Researcher: The target is Hemerythrin-like domain-containing protein, from Alphaproteobacteria.
Target sequence: MHIHPTDGGAEGDSPVSELISTFFKAKQDQLSLCDQLEDIADSLPDRVNRQKCLYAAAALAPMIRRTHTFEEEVLFPKLAGLMGSDPLGPKALERFRFEHCEDECFAEELTEALLDLGRGRENINVEATAYMLRGFFEALRRHIAAEQEIVQRYAH
Starting binder sequence: MEERIEEFLEEFFDEWMERFKKILKEALPNTDDPEEKEELEKFFDRFLRRVFDKMLERFKRRFR

Backbone model:
Amino acid sequence: MHIHPTDGGAEGDSPVSELISTFFKAKQDQLSLCDQLEDIADSLPDRVNRQKCLYAAAALAPMIRRTHTFEEEVLFPKLAGLMGSDPLGPKALERFRFEHCEDECFAEELTEALLDLGRGRENINVEATAYMLRGFFEALRRHIAAEQEIVQRYAH
Amino acid sequence: MEERIEEFLEEFFDEWMERFKKILKEALPNTDDPEEKEELEKFFDRFLRRVFDKMLERFKRRFR
């Protein structure tokens, strides 16, 4: 455990407004990472910045997992309490949990591709790598937009 | 019983893969070279299979 539990004042006890602020800040960080991945994809084949690739490889999976942990352990239980009897709300949360697994697994595969680019491996299929990057960041952008819509709908 | 589960997973994989291909198609301009397009799609299919296998490994851990 990295985190020392101190009091019952963990993220789960915060006012809803603080949880929403944390959520939107995390989504801005994820969108910034998507922009970085898009810059990498646009730089292929002949303008690649290897340091940007290494940074992205190091940041990608941990950022995604940290955000998903906050959402699944803190935010989503709170949102579920705000949804009342609306059957569409809980279905959306189930879909988001599934998409979290997709994005984490996708991020793990992309990490290897980004390391190859950053290490200057020869014979990389750079066009295929750009396809993998675009598939990921566009899927993540759609996921973010869907989560933002649900949060805005139920978090008052 | 095991064969029914495998059939379900293959159908789910096909539907799952088509969803990501649709996202990719909407995000990228079409290439005019059919050979290049086919080669890239084959590479992406192999990549998606690896992603799906990771997802399956996570699900399998729940039942250990």
The structures and binding effects discussed here are all computed; none is measured.

The first design makes two changes, L28->K/L48->Q. In the binder, L28 lies in the loop between the helices and rests on the target's Y131, while L48, in helix 2, makes only slight contact with the target's F106. What happens?

Modeller: The pair is predicted to destabilize the complex severely, so the starting design stays the working design. The model finds no pose it can trust, which leaves no new contacts to read. Both changes swap an oily side chain for a polar one next to an aromatic target residue, a likely cost, but nothing here separates K28 from Q48.

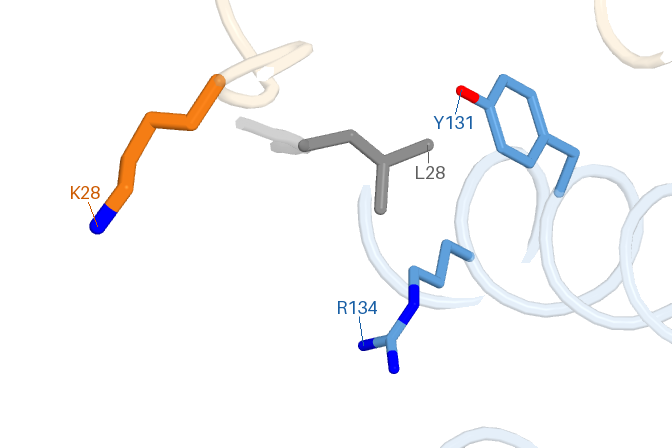
Close-up of L28->K, laid onto the earlier design's pose, with the old side chain gray, the new one orange and target residues Y131 and R134 blue. Only one of the repeated predictions is pictured each time, with dashes for its possible hydrogen bonds; only those that persist from model to model count as bonds in the text.

Researcher: Next is I23->Y/L40->M. Binder I23, in helix 1, sits against the target's E138, A139 and R142. Binder L40, in helix 2, covers the target's E127, A128 and Y131.

Modeller: Predicted affinity is essentially unchanged, and the working design stays as it is. M40 keeps all three of L40's contacts, as might be expected when one flexible, oily side chain replaces another. Y23 touches the target's G135 and E138 but leaves A139 and R142, and the binder's E26 loses its salt bridge to R142. With two changes together, the tie can't be divided between them.

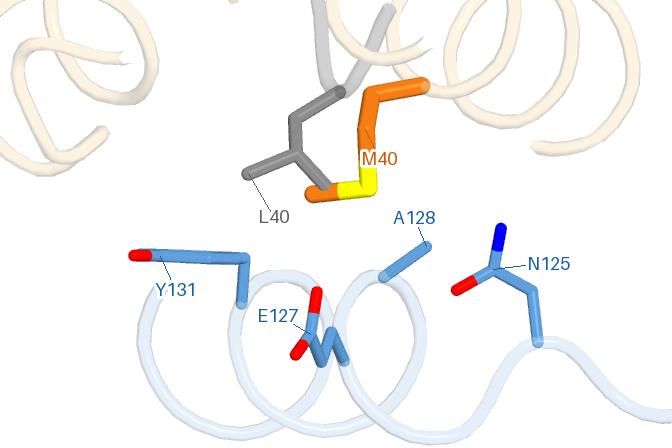
Close-up of L40->M beside target residues N125, E127, A128 and Y131.

Researcher: Now M55->K, a single change in helix 2. The binder's M55 reaches a cluster on the target: F98, C101, E102 and C105.

Modeller: This design is predicted to bind far more weakly, and M55 stays. No reliable pose emerges, so the contacts of K55 are unknown. The probable reason is charge: lysine does have an acidic neighbor in E102, but it also has to sit among F98, C101 and C105, which offer a positive charge little compensation.

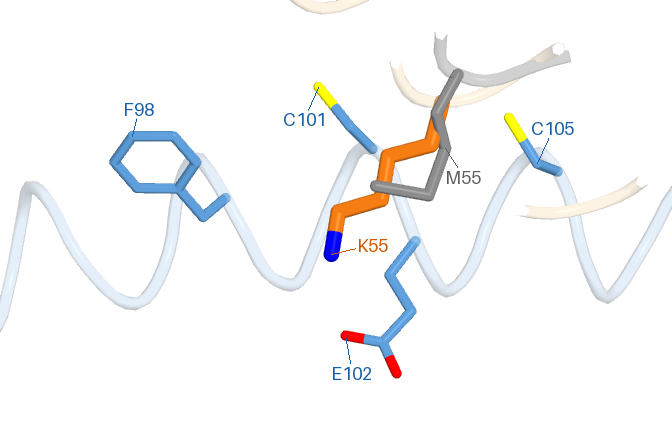
Close-up of M55->K among target residues F98, C101, E102 and C105.

Researcher: The following design carries F44->Y. Binder F44 is in helix 2, against the target's F106 and M132.

Modeller: The change is predicted to boost binding, and Y44 becomes part of the working design. The new side chain touches the target's Y131 and M132 and gives up F106. Tyrosine keeps the aromatic ring and adds a polar hydroxyl, which may suit this spot better than a wholly oily ring.

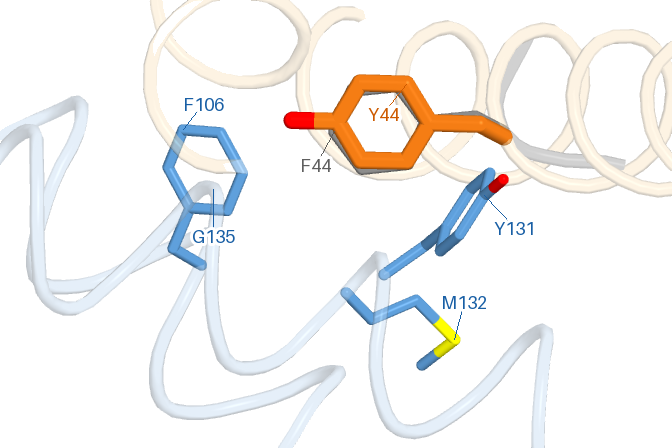
Close-up of F44->Y near target residues F106, Y131, M132 and G135.

Researcher: With Y44 in place, take F12->Y. F12 sits in the binder's helix 1 and stacks its bulk against the target's F98.

Modeller: A steep loss of affinity is expected, so F12 remains. The model doesn't settle on a dependable pose. The change adds only a hydroxyl to the ring, and with no contacts to compare, the size of the drop goes unexplained.

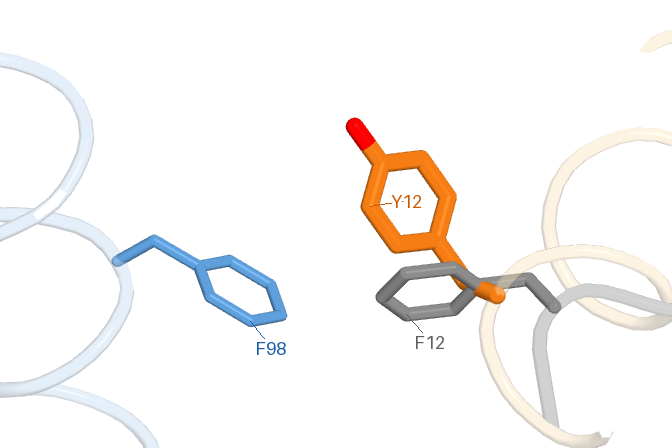
Close-up of F12->Y, laid onto the earlier design's pose, beside target residue F98.

Researcher: Next comes F8->N/V51->L. Binder F8, in helix 1, has no steady contact with the target. V51, in helix 2, fits against the target's C105, F106 and E109.

Modeller: Together they are predicted to diminish binding greatly, and neither is kept. N8 still touches nothing on the target, and L51 holds C105 and F106 but loses E109. Elsewhere, the binder's R62 gains salt bridges to the target's E72 and E104, while A27, Y44 and L48 each lose a contact. L51's extra bulk may be displacing its neighbors, but the blame can't be assigned to either change.

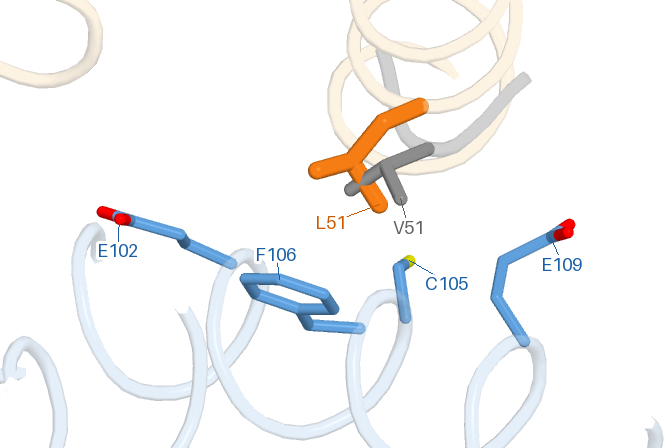
Close-up of V51->L with target residues E102, C105, F106 and E109.

Researcher: Two changes in helix 1 now: L9->F/A27->F. The binder's L9 has no steady target contact, and A27 lies against the target's E138.

Modeller: The pair is predicted to bind more weakly, by a clear but not drastic margin, so the working design keeps L9 and A27. F9 remains free of the target and F27 still meets E138. The contacts barely differ, so they don't account for the loss; a large ring in place of alanine's small side chain is one suspect.

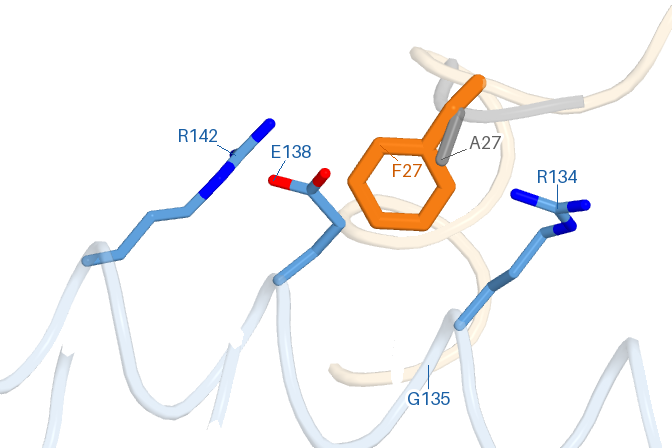
Close-up of A27->F near target residues R134, G135, E138 and R142.

Researcher: What about E36->Y/F47->I, both in helix 2? Binder E36 sits close to the target's E127, negative beside negative. Binder F47 is surrounded by the target's F106, E109, L110 and M132.

Modeller: The complex is predicted to be strongly destabilized, and both original residues stay. No credible pose comes out, so new contacts can't be listed. Removing E36 relieves a like-charge clash, which makes the loss of F47's broad ring the likelier problem, though the two changes are never separated.

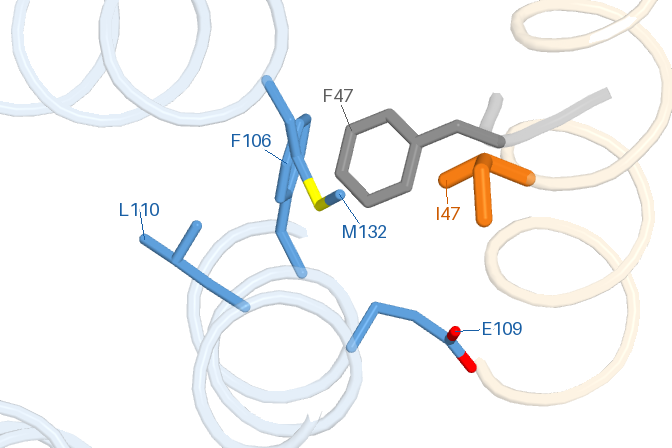
Close-up of F47->I amid target residues F106, E109, L110 and M132.

Researcher: Back to position 51, with V51->Y alone. In the working design, V51 touches the target's C105, F106 and E109.

Modeller: Affinity is expected to fall sharply, so V51 holds its place. Again the model offers no pose worth trusting. Tyrosine is much larger than valine, and the space facing C105 and F106 probably can't take it.

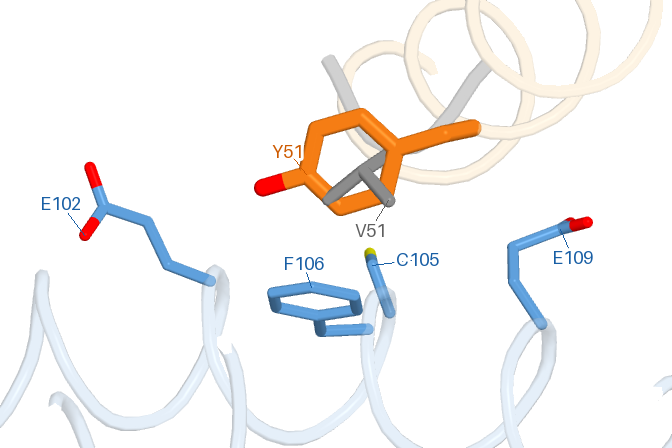
Close-up of V51->Y beside target residues E102, C105, F106 and E109.

Researcher: I23->Y returns, this time without a change at L40. Binder I23 still rests on the target's E138, A139 and R142.

Modeller: On its own, in the working design with Y44, it is predicted to bind much more weakly, and I23 stays. Y23 keeps A139 and R142 and even gains a hydrogen bond to R142. However, its neighbors shift: L24 trades the target's Y131 for G135, and A27 loses E138. The larger side chain may be disturbing this part of helix 1, at a cost the new hydrogen bond doesn't cover.

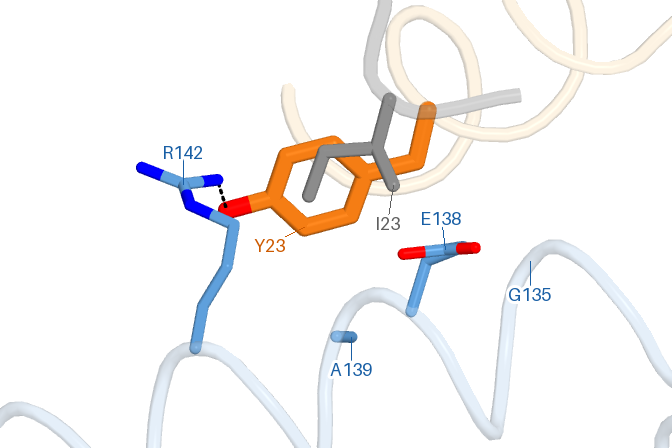
Close-up of I23->Y with target residues G135, E138, A139 and R142.

Researcher: The next design combines F12->Y/F20->H, both in helix 1. Binder F12 meets the target's F98, and binder F20 sits against E102, F106 and A139.

Modeller: This pair is predicted to stabilize the complex, and the working design now carries Y12 and H20 along with Y44. Y12 keeps F98. H20 forms a hydrogen bond with the target's E102 and stays on F106, while giving up A139. A polar ring beside an acidic residue is a plausible gain. F12->Y alone fares very badly, so its effect seems to depend on its partner; F20->H alone is untested.

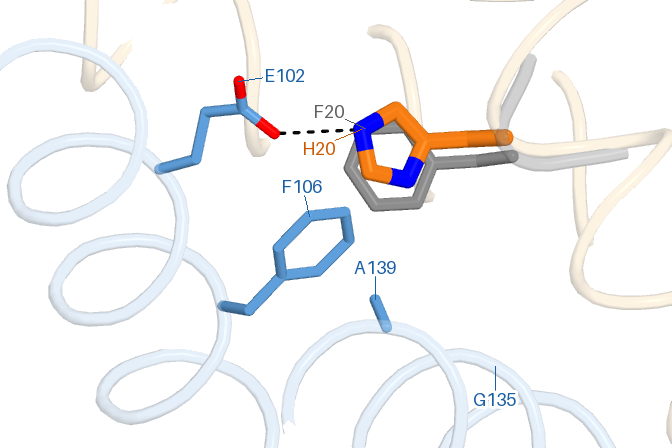
Close-up of F20->H near target residues E102, F106, G135 and A139.

Researcher: Consider R58->L in helix 2. Binder R58 makes salt bridges to the target's E104 and E108 and lies on C101 and C105, but it is also close to the target's R65, another positive charge.

Modeller: Predicted binding stays about level, so R58 is retained. L58 touches only C101, and the salt bridges are gone. The likely explanation is a trade: the design loses two attractions but also sheds the repulsion from R65.

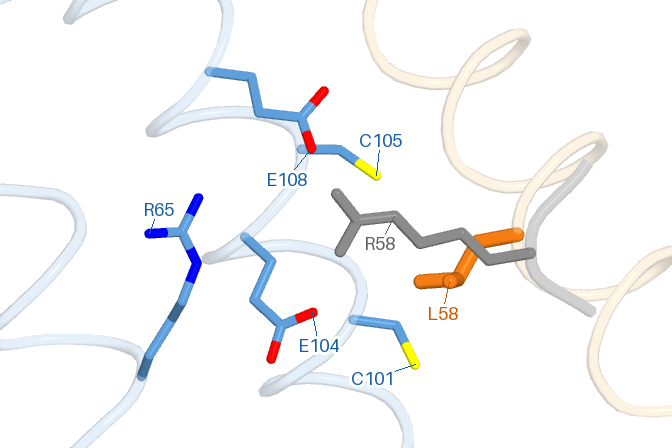
Close-up of R58->L among target residues R65, C101, E104, C105 and E108.

Researcher: Then R19->Y/A27->N, in helix 1. The binder's R19 has a salt bridge to the target's E102, and A27 touches R134 and E138.

Modeller: The two are predicted to diminish binding heavily, and both are dropped. Y19 moves to A139 and R142 and makes a hydrogen bond to the backbone of the target's E138. N27 lies on Y131 and R134, with its own backbone hydrogen-bonded to Y131. Losing the charge pairing with E102 probably hurts, but the share due to N27 is unknown.

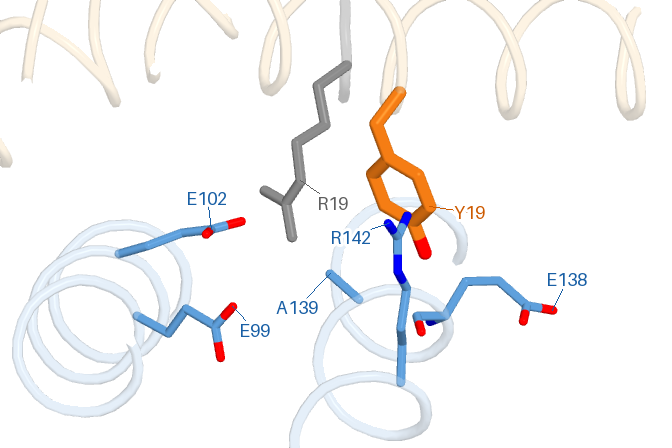
Close-up of R19->Y with target residues E99, E102, E138, A139 and R142.

Researcher: L9->F now comes by itself. As before, the binder's L9 is in helix 1 with no steady contact with the target.

Modeller: It is expected to enhance affinity, and F9 joins the working design. F9 doesn't touch the target either, and the only listed difference is that the binder's W16 loses F98. The contacts therefore don't explain the gain; an effect within the binder itself is possible.

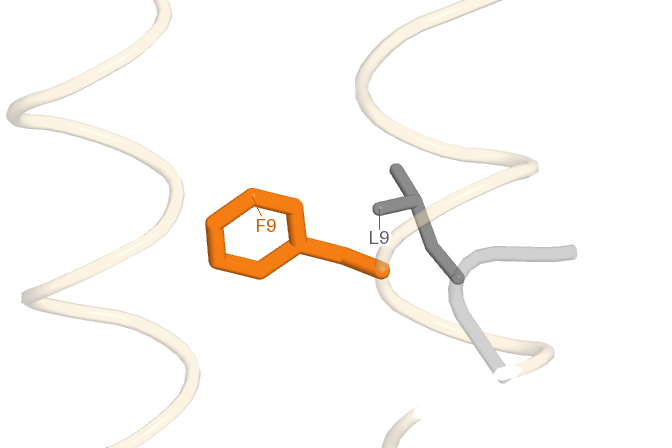
Close-up of L9->F, where no target residue is close enough to be drawn.

Researcher: Next, L24->I. Binder L24, in helix 1, rests on the target's Y131.

Modeller: The design is predicted to bind more weakly, a plain loss, so L24 stays. I24 still touches Y131, and the binder's L28 even picks up R134. The two side chains are equally oily and differ only in shape, so the contacts leave the result unexplained.

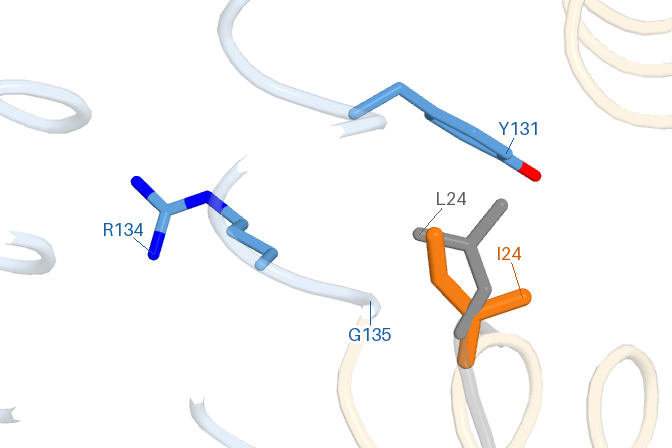
Close-up of L24->I near target residues Y131, R134 and G135.

Researcher: And W16->L? Binder W16, in helix 1, hydrogen-bonds to the target's E102 and lies across E102 and F106.

Modeller: That change is predicted to destabilize the complex badly, and W16 stays. L16 touches only E102, with no hydrogen bond. The binder's F8 and F9 move onto the target's F98, while M55 lets go of it. Leucine offers neither tryptophan's large aromatic surface nor its polar group, which fits the loss.

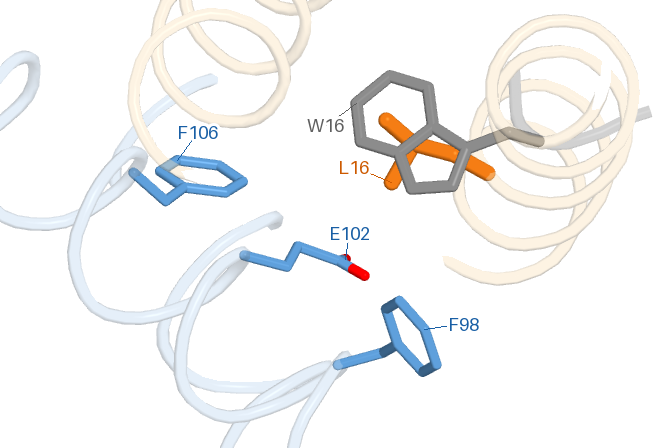
Close-up of W16->L beside target residues F98, E102 and F106.

Researcher: Which design stands as the overall best?

Modeller: The one carrying L9->F, F12->Y, F20->H and F44->Y. It is predicted to bind far more tightly than the starting design.
Best design sequence: MEERIEEFFEEYFDEWMERHKKILKEALPNTDDPEEKEELEKFYDRFLRRVFDKMLERFKRRFR

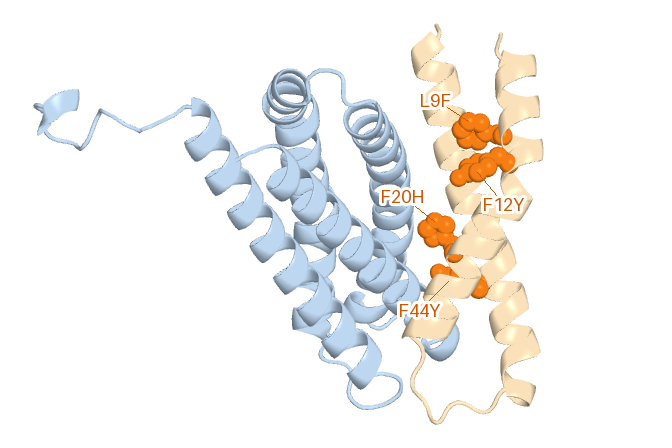
The whole complex, with the target pale blue, the binder pale orange and the side chains that differ from the start shown as orange spheres.

Researcher: What does this target want from a binder?

Modeller: The predictions favor two helices that cover oily and aromatic target residues while answering the acidic ones around them.

In helix 1, position 16 needs tryptophan, which serves both F106 and E102. Histidine at 20 also suits E102 and F106, though it is tested only together with Y12, and Y12 without it does badly. Position 24 favors leucine over isoleucine. Position 23 favors isoleucine: tyrosine alone is costly, although paired with M40 in an earlier design it breaks even. Position 27 probably wants to stay small, since L9->F helps alone but not alongside A27->F. F9 helps without touching the target.

In helix 2, position 55 needs an uncharged, oily side chain against F98, C101 and C105. Position 51 favors valine: tyrosine is too costly, and leucine is seen only in a losing pair. Position 44 favors tyrosine over phenylalanine. An aromatic at 47 looks valuable, but its replacement is never tested alone. At 58, arginine and leucine come out level.

The basic residues R19, R50 and K54 pair with the target's E102, E108 and E109. That match makes sense by charge, though R19 is changed only alongside A27, and the other two are never changed.

What to avoid is a lysine at 55, extra bulk at 51, and the loss of tryptophan at 16. Polar replacements at 28 and 48 also look risky, but as a pair only.